User: The target is a CooT family nickel-binding protein from a Candidatus Bathyarchaeota archaeon, possibly just one domain of it, and the binder is a nanobody. How does the starting design sit?

Target: MAWGRVMCEFKVYLRDSLSGDRLVAEEIVRVKRRGDKLILSDILGVRKVFNGFIDEVDVSKEHIRILDDPFLAKLAEVLGLYYGYLEGEGKDRLEEAVKELNDAFPRLIGEVKGS

Starting nanobody: QVQLVESGGGLVQAGGSLRLSCAASESLSNFAALGWFRQAPGPEREFVATIDKDFDTTYYRNSVKGRFTISRDNAKNTVYLQMNNMKPEDTAVYYCAAIPNDYNRQYLPYQYWGQGTQVTVSS

Predicted starting complex, target first:
């Protein structure tokens, strides 16, 4: 059943750990993950592209917050390549991406352990 | 060198129907979205209808909802706009447009445009 409003139109903010949220897109009606990319589309289909994850969707405020961080971007890439592998794509890119992620991980683990 | 060619425009009486076609020079799979826009006498081109590659999701300008339908035929590389119950306010030059399917770019607006086809609705 159709509701009274045709659709929600979201403002999208990029989370910056030092300076808070920065508005990066408006009037967004679709958010899609394609591999390592987060694709924001307005009603016309015009797109903005980010490398990151959705942190929060607040329907009542019509806000979306995204995180765009190099480690999270690599994790998103691995996730997308794994889904591609399940659909029959080759595994060479997946294996390479996992190695890249693994090579970066010890630095993050060391920092966490030191706290 | 993407080319979009509109056809099917013409004169129609109010309440009548018309179908526009937009033939693309490439596979429709090369586009993230395709759409119809129109320009009546006045300064601005306005959105009419779009069809997105993802799930063939469609969006319509409020004033045409229920009267116009966008669709596509991938085998013919063609997008259609079926216009029913037409009104004099629908009189305009109608343009087909497309967004490339190239997510290495951070911003993907409508890049390719046809030359337009005139639609005139008599009262």
């Amino acid at each position: 059943m159709a509701w009274g409003r045709v659709m929600c139109e979201f403002k999208v903010y990029l989370r910056d750990s030092l300076s808070g949220d920065r508005l990066v897109a408006e009037e967004i009606v679709r958010v899609k993950r394609r591999g390592d990319k987060l694709i924001l589309s307005d009603i016309l289909g015009v797109r903005k592209v980010f490398n990151g994850f959705i942190d929060e969707v607040d329907v009542s405020k019509e806000h979306i917050r995204i995180l765009d961080d190099p480690f999270l971007a690599k994790l998103a890439e691995v996730l997308g390549l794994y889904y591609g592998y399940l659909e029959g794509e080759g595994k060479d890119r997946l294996e390479e991406a996992v190695k890249e992620l693994n090579d970066a991980f010890p630095r993050l683990i060391g920092e966490v352990k030191g706290s | 060198q993407v080319q979009l060619v509109e056809s099917g425009g013409g004169l129609v009486q109010a309440g009548g129907s018309l179908r526009l076609s937009c033939a693309a020079s490439e596979s429709l799979s090369n586009f993230a979205a395709l759409g119809w826009f129109r320009q009546a006498p006045g300064p601005e081109r306005e959105f009419v209808a779009t069809i997105d590659k993802d799930f063939d999701t469609t969006y319509y300008r409020n004033s045409v909802k229920g009267r116009f339908t966008i669709s596509r035929d991938n085998a013919k590389n063609t997008v259609y706009l079926q216009m029913n119950n037409m009104k004099p306010e629908d009189t305009a030059v109608y343009y087909c447009a497309a967004i490339p399917n190239d997510y290495n770019r951070q911003y993907l607006p409508y890049q390719y445009w046809g030359q337009g086809t005139q639609v005139t609705v008599s009262s």

Model: Every structure and outcome here is a computed prediction, not a laboratory measurement. Numbering is sequential along each chain, with no antibody scheme.

The nanobody covers target strands rich in arginine and lysine, plus a loop carrying Ile43 and Leu44. Its CDR2 aspartates, Asp52 and Asp54, form salt bridges with that basic surface. CDR3 runs along the target's Val46 to Val49, pairing backbone to backbone, while the binder's Phe47, Thr50 and Tyr110 gather around the target's Leu44.

User: The binder's Asp52 forms salt bridges with the target's Arg30 and Arg47. How does the Asp52 to Glu variant stack up against the starting design?

Model: Far behind on predicted binding, with no reliable placement on the target. Glutamate keeps the charge but is longer, so it may overshoot the position that suits those arginines.

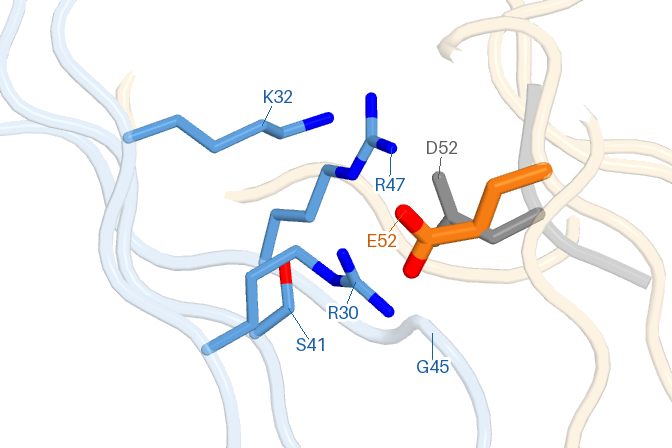
Asp52 to Glu near target Arg30, Lys32 and Arg47, with the old side chain gray, the new one orange and target residues blue. Here and below, any dashes link polar atoms that lie close in one sampled model; the discussion ignores those that don't recur across predictions.

User: The binder's Ala33, in CDR1, grazes the target's Arg47. Explain briefly how Ala33 to Val changes binding.

Model: It sharply erodes predicted binding, and no convincing complex emerges. The added bulk may be awkward in this particular design, though so faint a contact explains little.

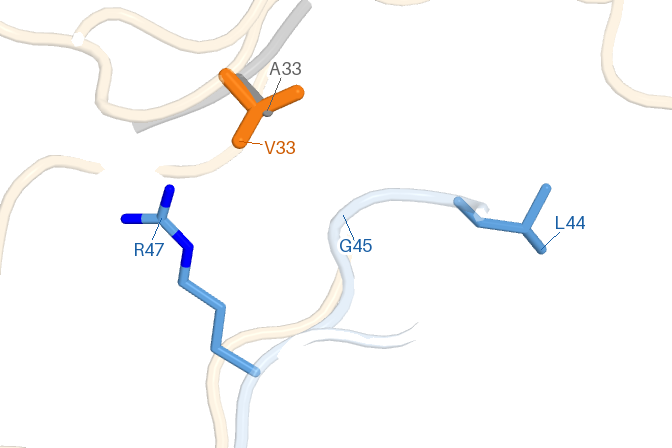
Ala33 to Val beside target Leu44, Gly45 and Arg47.

User: Pro109 in CDR3 only brushes the target's Val46. Is binding gained or reduced with Pro109 to Gly?

Model: Greatly reduced, in the prediction, and the pose becomes uncertain. Proline restricts the backbone while glycine frees it, so the ring may help shape CDR3.

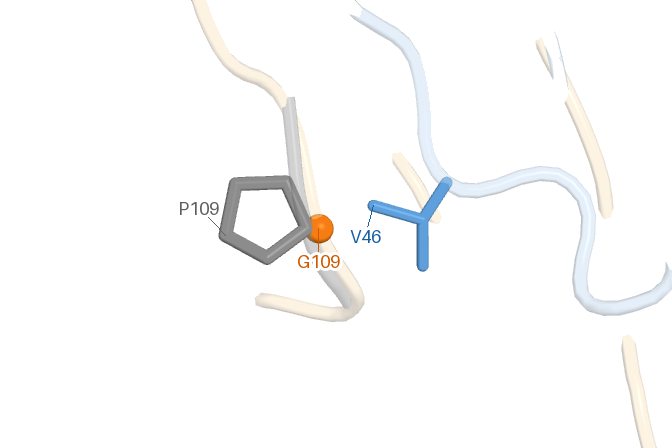
Pro109 to Gly beside target Val46.

User: The binder's Tyr107 rests against the target's Val46 and Lys48. Could Tyr107 to Val give a tighter hold?

Model: No, a much looser hold is predicted, without a dependable pose. A broad ring can cover both the valine and the lysine's hydrocarbon stem, which a short side chain probably cannot.

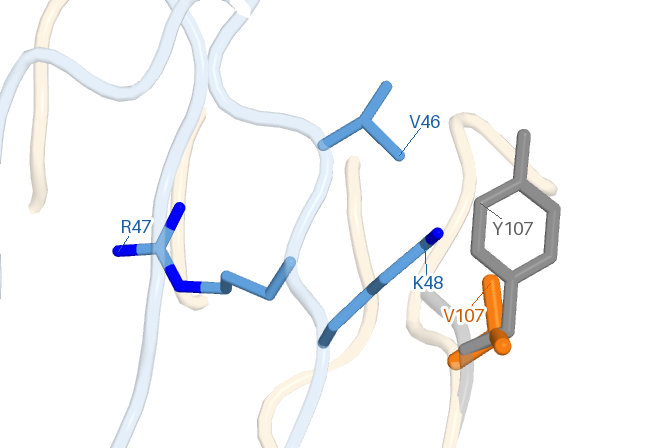
Tyr107 to Val beside target Val46, Arg47 and Lys48.

User: Thr50 in CDR2 lies against the target's Leu44. What happens to binding with Thr50 to Val?

Model: Predicted binding deteriorates badly, leaving no trustworthy arrangement. The side chains are similar in shape, so the lost hydroxyl may matter, although the starting contacts show no hydrogen bond from it to the target.

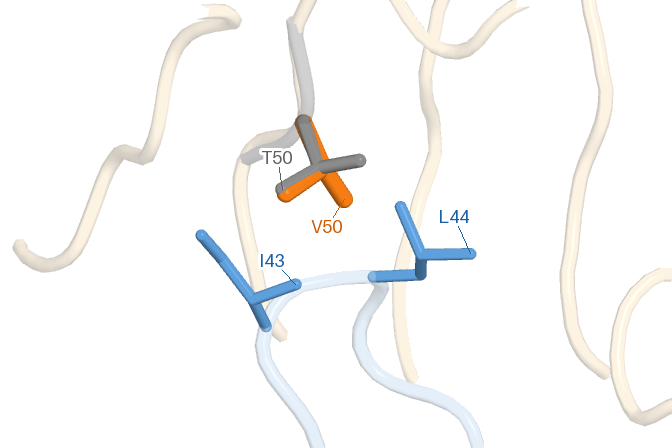
Thr50 to Val, overlaid on the starting pose, near target Ile43 and Leu44.

User: Ile99 in CDR3 sits on the target's Gly45 and Val46. How does Ile99 to Phe compare with the starting design?

Model: It falls far behind in predicted binding and finds no settled position. The target's backbone comes close at Gly45, plausibly leaving too little room for a rigid ring.

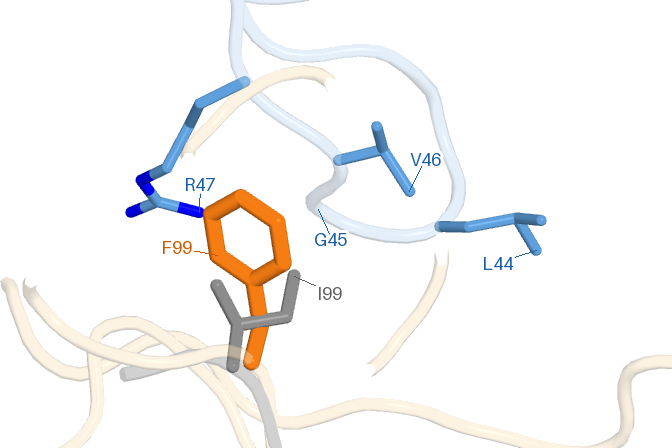
Ile99 to Phe, overlaid on the starting pose, near target Leu44 to Arg47.

User: Gln111 in CDR3 makes no lasting contact with the target. What does Gln111 to Glu do to binding?

Model: It boosts predicted binding, and this variant becomes the current lead. Glu111 makes no lasting contact either. Its negative charge might favor the basic target surface from a distance, or help organize CDR3.

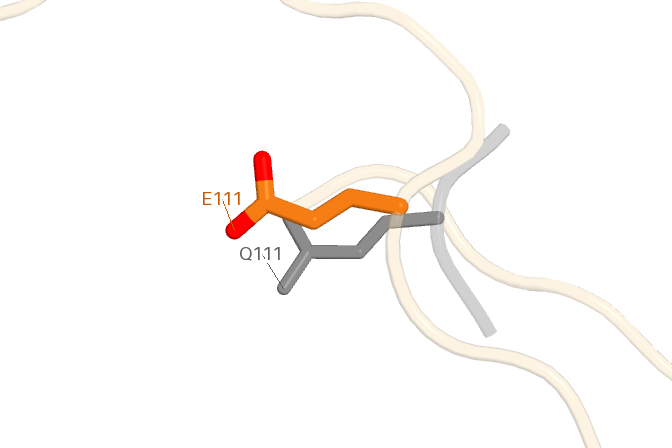
Gln111 to Glu, with no target residue near enough to draw.

User: The binder's Leu108 lies against the target's Arg47, and their backbones hydrogen-bond. Is binding gained or reduced with Leu108 to Gly?

Model: Heavily reduced against the current lead, by prediction, with no credible pose. Glycine could still make the backbone bond, but it removes the side-chain packing and probably loosens this stretch.

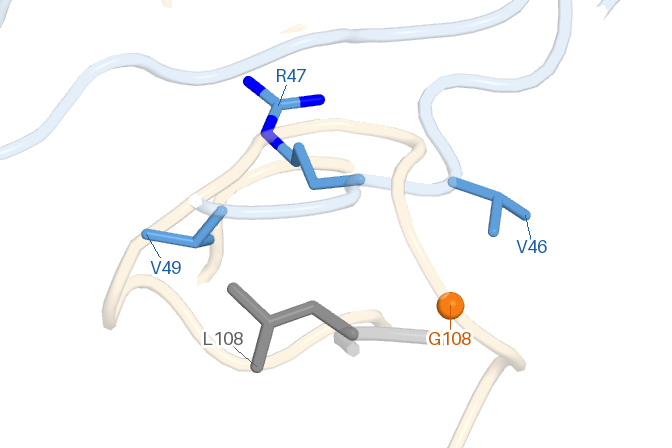
Leu108 to Gly, overlaid on the lead's pose, near target Val46, Arg47 and Val49.

User: The lead's Ile99 still covers the target's Gly45 and Val46. Could Ile99 to Val tighten the hold?

Model: No, the predicted hold stays similar, so Ile99 remains. Val99 just skims Gly45, and the binder's Tyr103 loses its hydrogen bond to the target's Arg47. Meanwhile the binder's Ala33 settles on Gly45 and its Asp54 on Arg30, perhaps compensating. Shrinking seems easier here than adding a ring.

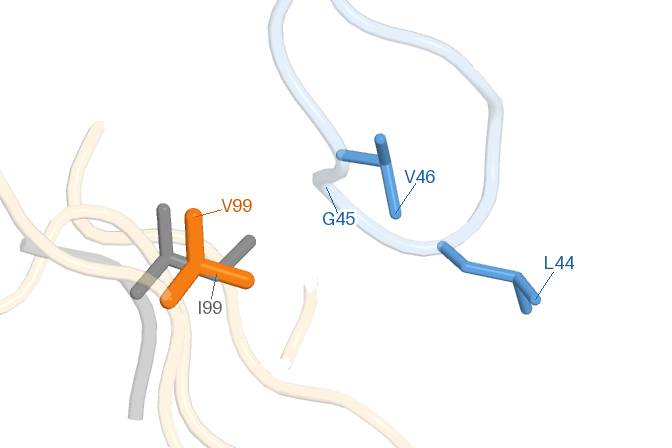
Ile99 to Val beside target Leu44, Gly45 and Val46.

User: Thr58 in CDR2 has no consistent target contact. What happens with Thr58 to Lys?

Model: Binding is expected to stay level, and the lead keeps threonine. Lys58 finds no consistent partner either, so its charge probably stays clear of the interface.

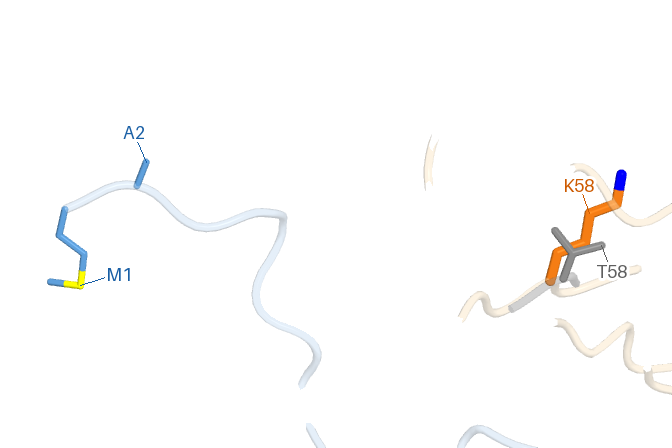
Thr58 to Lys, with target Met1 and Ala2.

User: In the current lead, Ala33 lightly touches the target's Leu44 and Arg47. How does Ala33 to Ile stack up?

Model: Roughly level in predicted binding, so it is not kept. Ile33 grazes those residues and Gly45, while the binder's Phe55 gains packing on the target's Val31. This background apparently tolerates bulk at position 33, but isoleucine makes no snug contact.

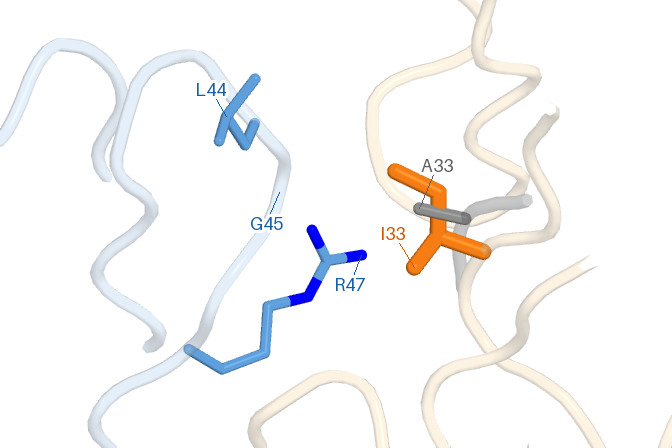
Ala33 to Ile beside target Leu44, Gly45 and Arg47.

User: The lead's Glu111 has no regular partner on the target. Explain how Glu111 to Lys changes binding.

Model: It severely erodes predicted binding, and no clear pose survives. Negative glutamate does better than neutral glutamine, and positive lysine does poorly. That fits a long-range charge effect near a basic target, though an effect within the nanobody remains possible.

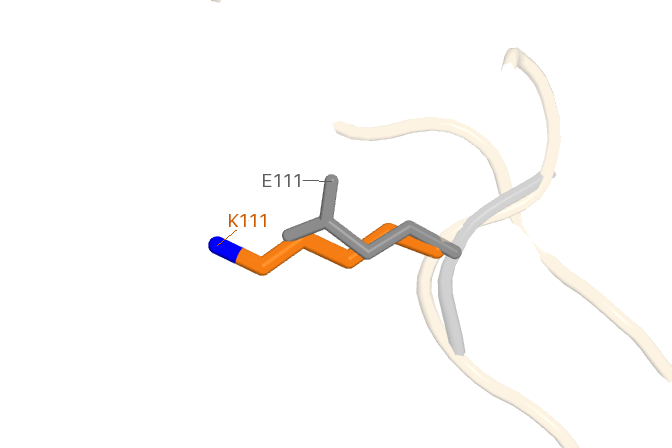
Glu111 to Lys, overlaid on the lead's pose, with no target residue near enough to draw.

User: The binder's Gln106 shares a backbone hydrogen bond with the target's Val49. Is binding gained or reduced with Gln106 to Ile?

Model: Predicted binding is greatly reduced. Ile106 keeps that bond, so the contacts do not account for the drop. A branched, nonpolar side chain may suit this part of the loop poorly.

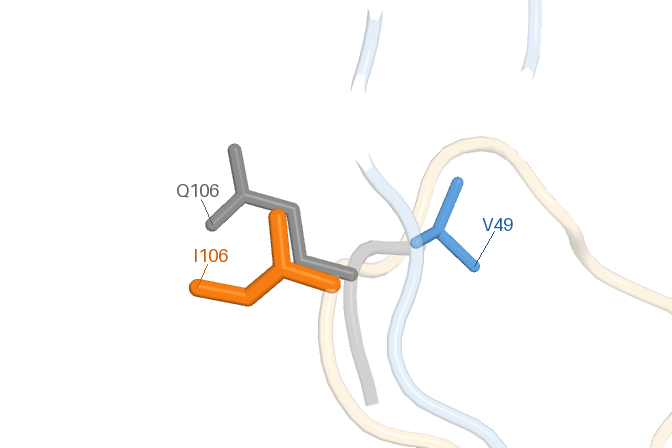
Gln106 to Ile beside target Val49.

User: Back to the binder's Leu108, with its packing and backbone bond to the target's Arg47. Could Leu108 to Val give a tighter hold?

Model: No, the modelled hold is far looser. Val108 retains both interactions, and the binder's Tyr103 gains a hydrogen bond to the target's Arg34, but the salt bridge from Asp52 to Arg47 disappears. Leucine may help position that arginine for its other partners.

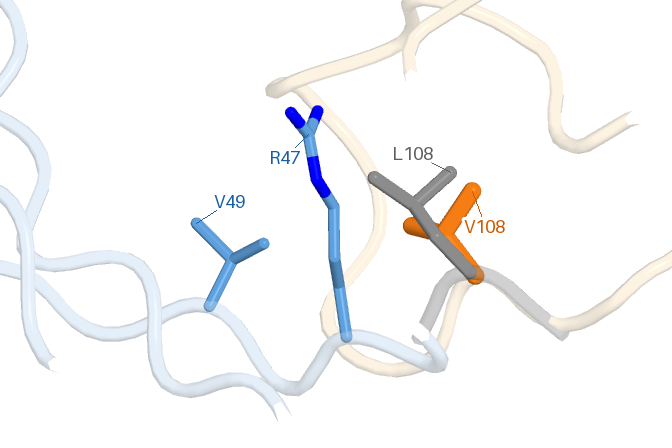
Leu108 to Val beside target Arg47 and Val49.

User: Starting from the same leucine against Arg47, what happens with Leu108 to Trp?

Model: Predicted binding deteriorates steeply. Trp108 keeps the Arg47 interactions and reaches the target's Val49, and the binder's Thr50 gains a hydrogen bond to the backbone of Ile43. However, the binder's Tyr103 loses its packing on Ile39 and its hydrogen bond to Arg47, perhaps through crowding. Smaller and larger replacements both fare badly, suggesting a close fit for leucine.

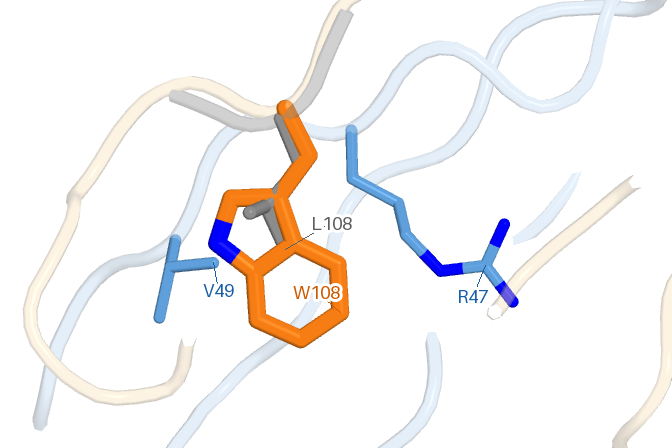
Leu108 to Trp beside target Arg47 and Val49.

User: The lead's Pro109 makes only glancing contact with the target's Val46. How does Pro109 to Leu stack up?

Model: Far behind in predicted binding, with no convincing placement. Neither flexible glycine nor hydrophobic leucine substitutes well, which points to proline's backbone constraint as the useful feature.

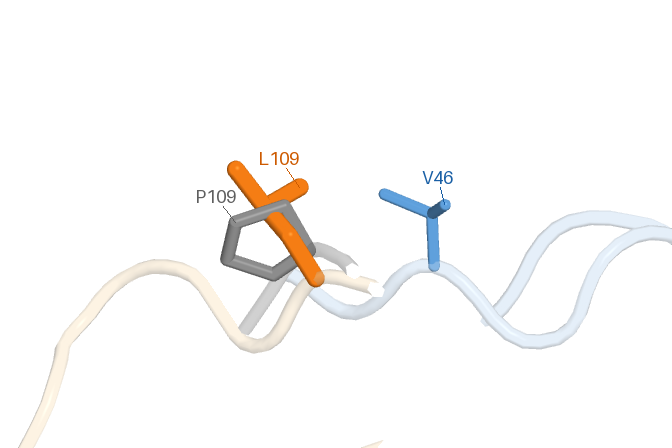
Pro109 to Leu beside target Val46.

User: The lead's Ala33 still grazes the target's Leu44 and Arg47. How does Ala33 to Val change binding with Glu111 present?

Model: It boosts predicted binding, making this variant the current lead. Val33 packs against the target's Gly45, which may be the advantage. The binder's Phe55 also gains Val31, but did so with Ile33 to no net benefit.

The same change does very badly alongside Gln111, so its value depends on the background. Perhaps Glu111 steadies a pose that valine can fit, though the contacts do not show how.

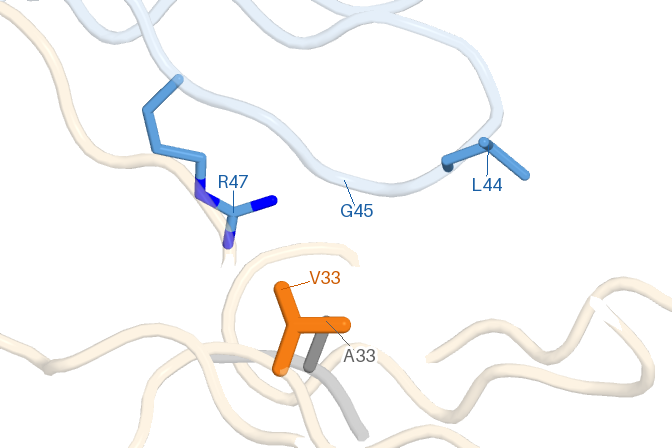
Ala33 to Val in the Glu111 background, beside target Leu44, Gly45 and Arg47.

User: The binder's Ala32 now only skims the target's Arg47. Is binding gained or reduced with Ala32 to Val?

Model: Neither; predicted binding is about unchanged, and alanine stays. Val32 lies more fully against Arg47, but extra packing on an already well-surrounded arginine seems to add little.

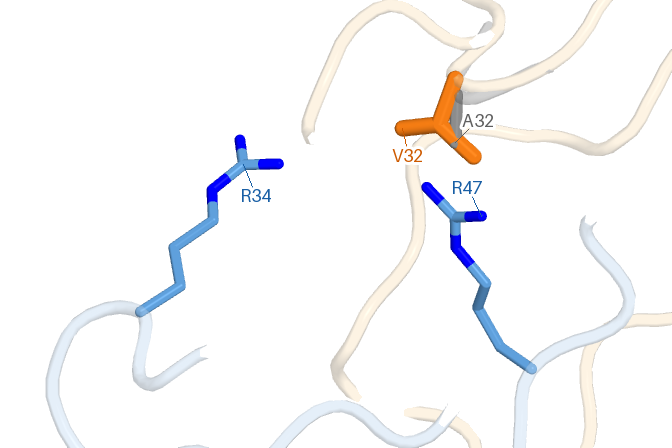
Ala32 to Val near target Arg34 and Arg47.

User: Which design comes out best overall?

Model: The one carrying Gln111 to Glu and Ala33 to Val. Its predicted binding is far better than the start's, though confidence in the modelled interface is only moderate.

Final nanobody: QVQLVESGGGLVQAGGSLRLSCAASESLSNFAVLGWFRQAPGPEREFVATIDKDFDTTYYRNSVKGRFTISRDNAKNTVYLQMNNMKPEDTAVYYCAAIPNDYNRQYLPYEYWGQGTQVTVSS

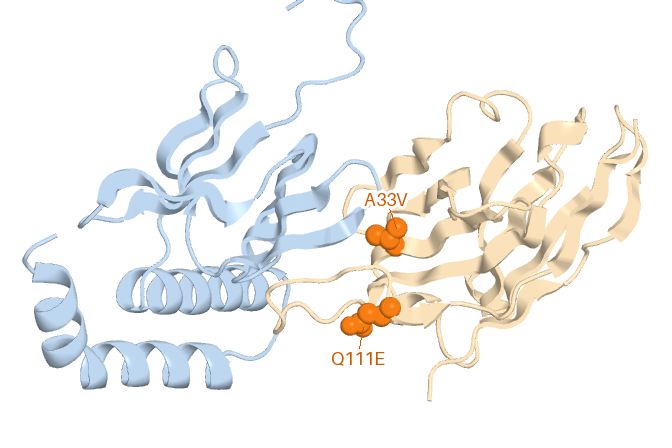
The final complex, with the target pale blue, the binder pale orange and the changed side chains as orange spheres.

User: What does this target want from a binder?

Model: The predictions favor acidic and aromatic side chains against its basic strands. The target's Arg47 is central, forming salt bridges with the binder's Asp52 and Asp54 and meeting Phe55, Tyr103 and Leu108. Asp54 also pairs with the target's Arg34, and Phe55 spreads across Arg30 to Lys32.

They also favor a well-shaped CDR3, with Gln106 and Leu108 bonding to the target's backbone, a broad Tyr107 over Val46 and Lys48, and proline at 109. The target's Leu44 is enclosed by the binder's Phe47, Tyr59 and Tyr110. Its Gly45 suits modest aliphatic side chains: isoleucine or valine at binder position 99, and valine at 33 when accompanied by glutamate at 111.

The predictions argue against lengthening Asp52, replacing Thr50 with valine, putting a ring at 99 or isoleucine at 106, shrinking Tyr107, resizing Leu108, removing Pro109 or placing lysine at 111. Several of these keep their contacts or look conservative, so each change needs judging in the design that carries it.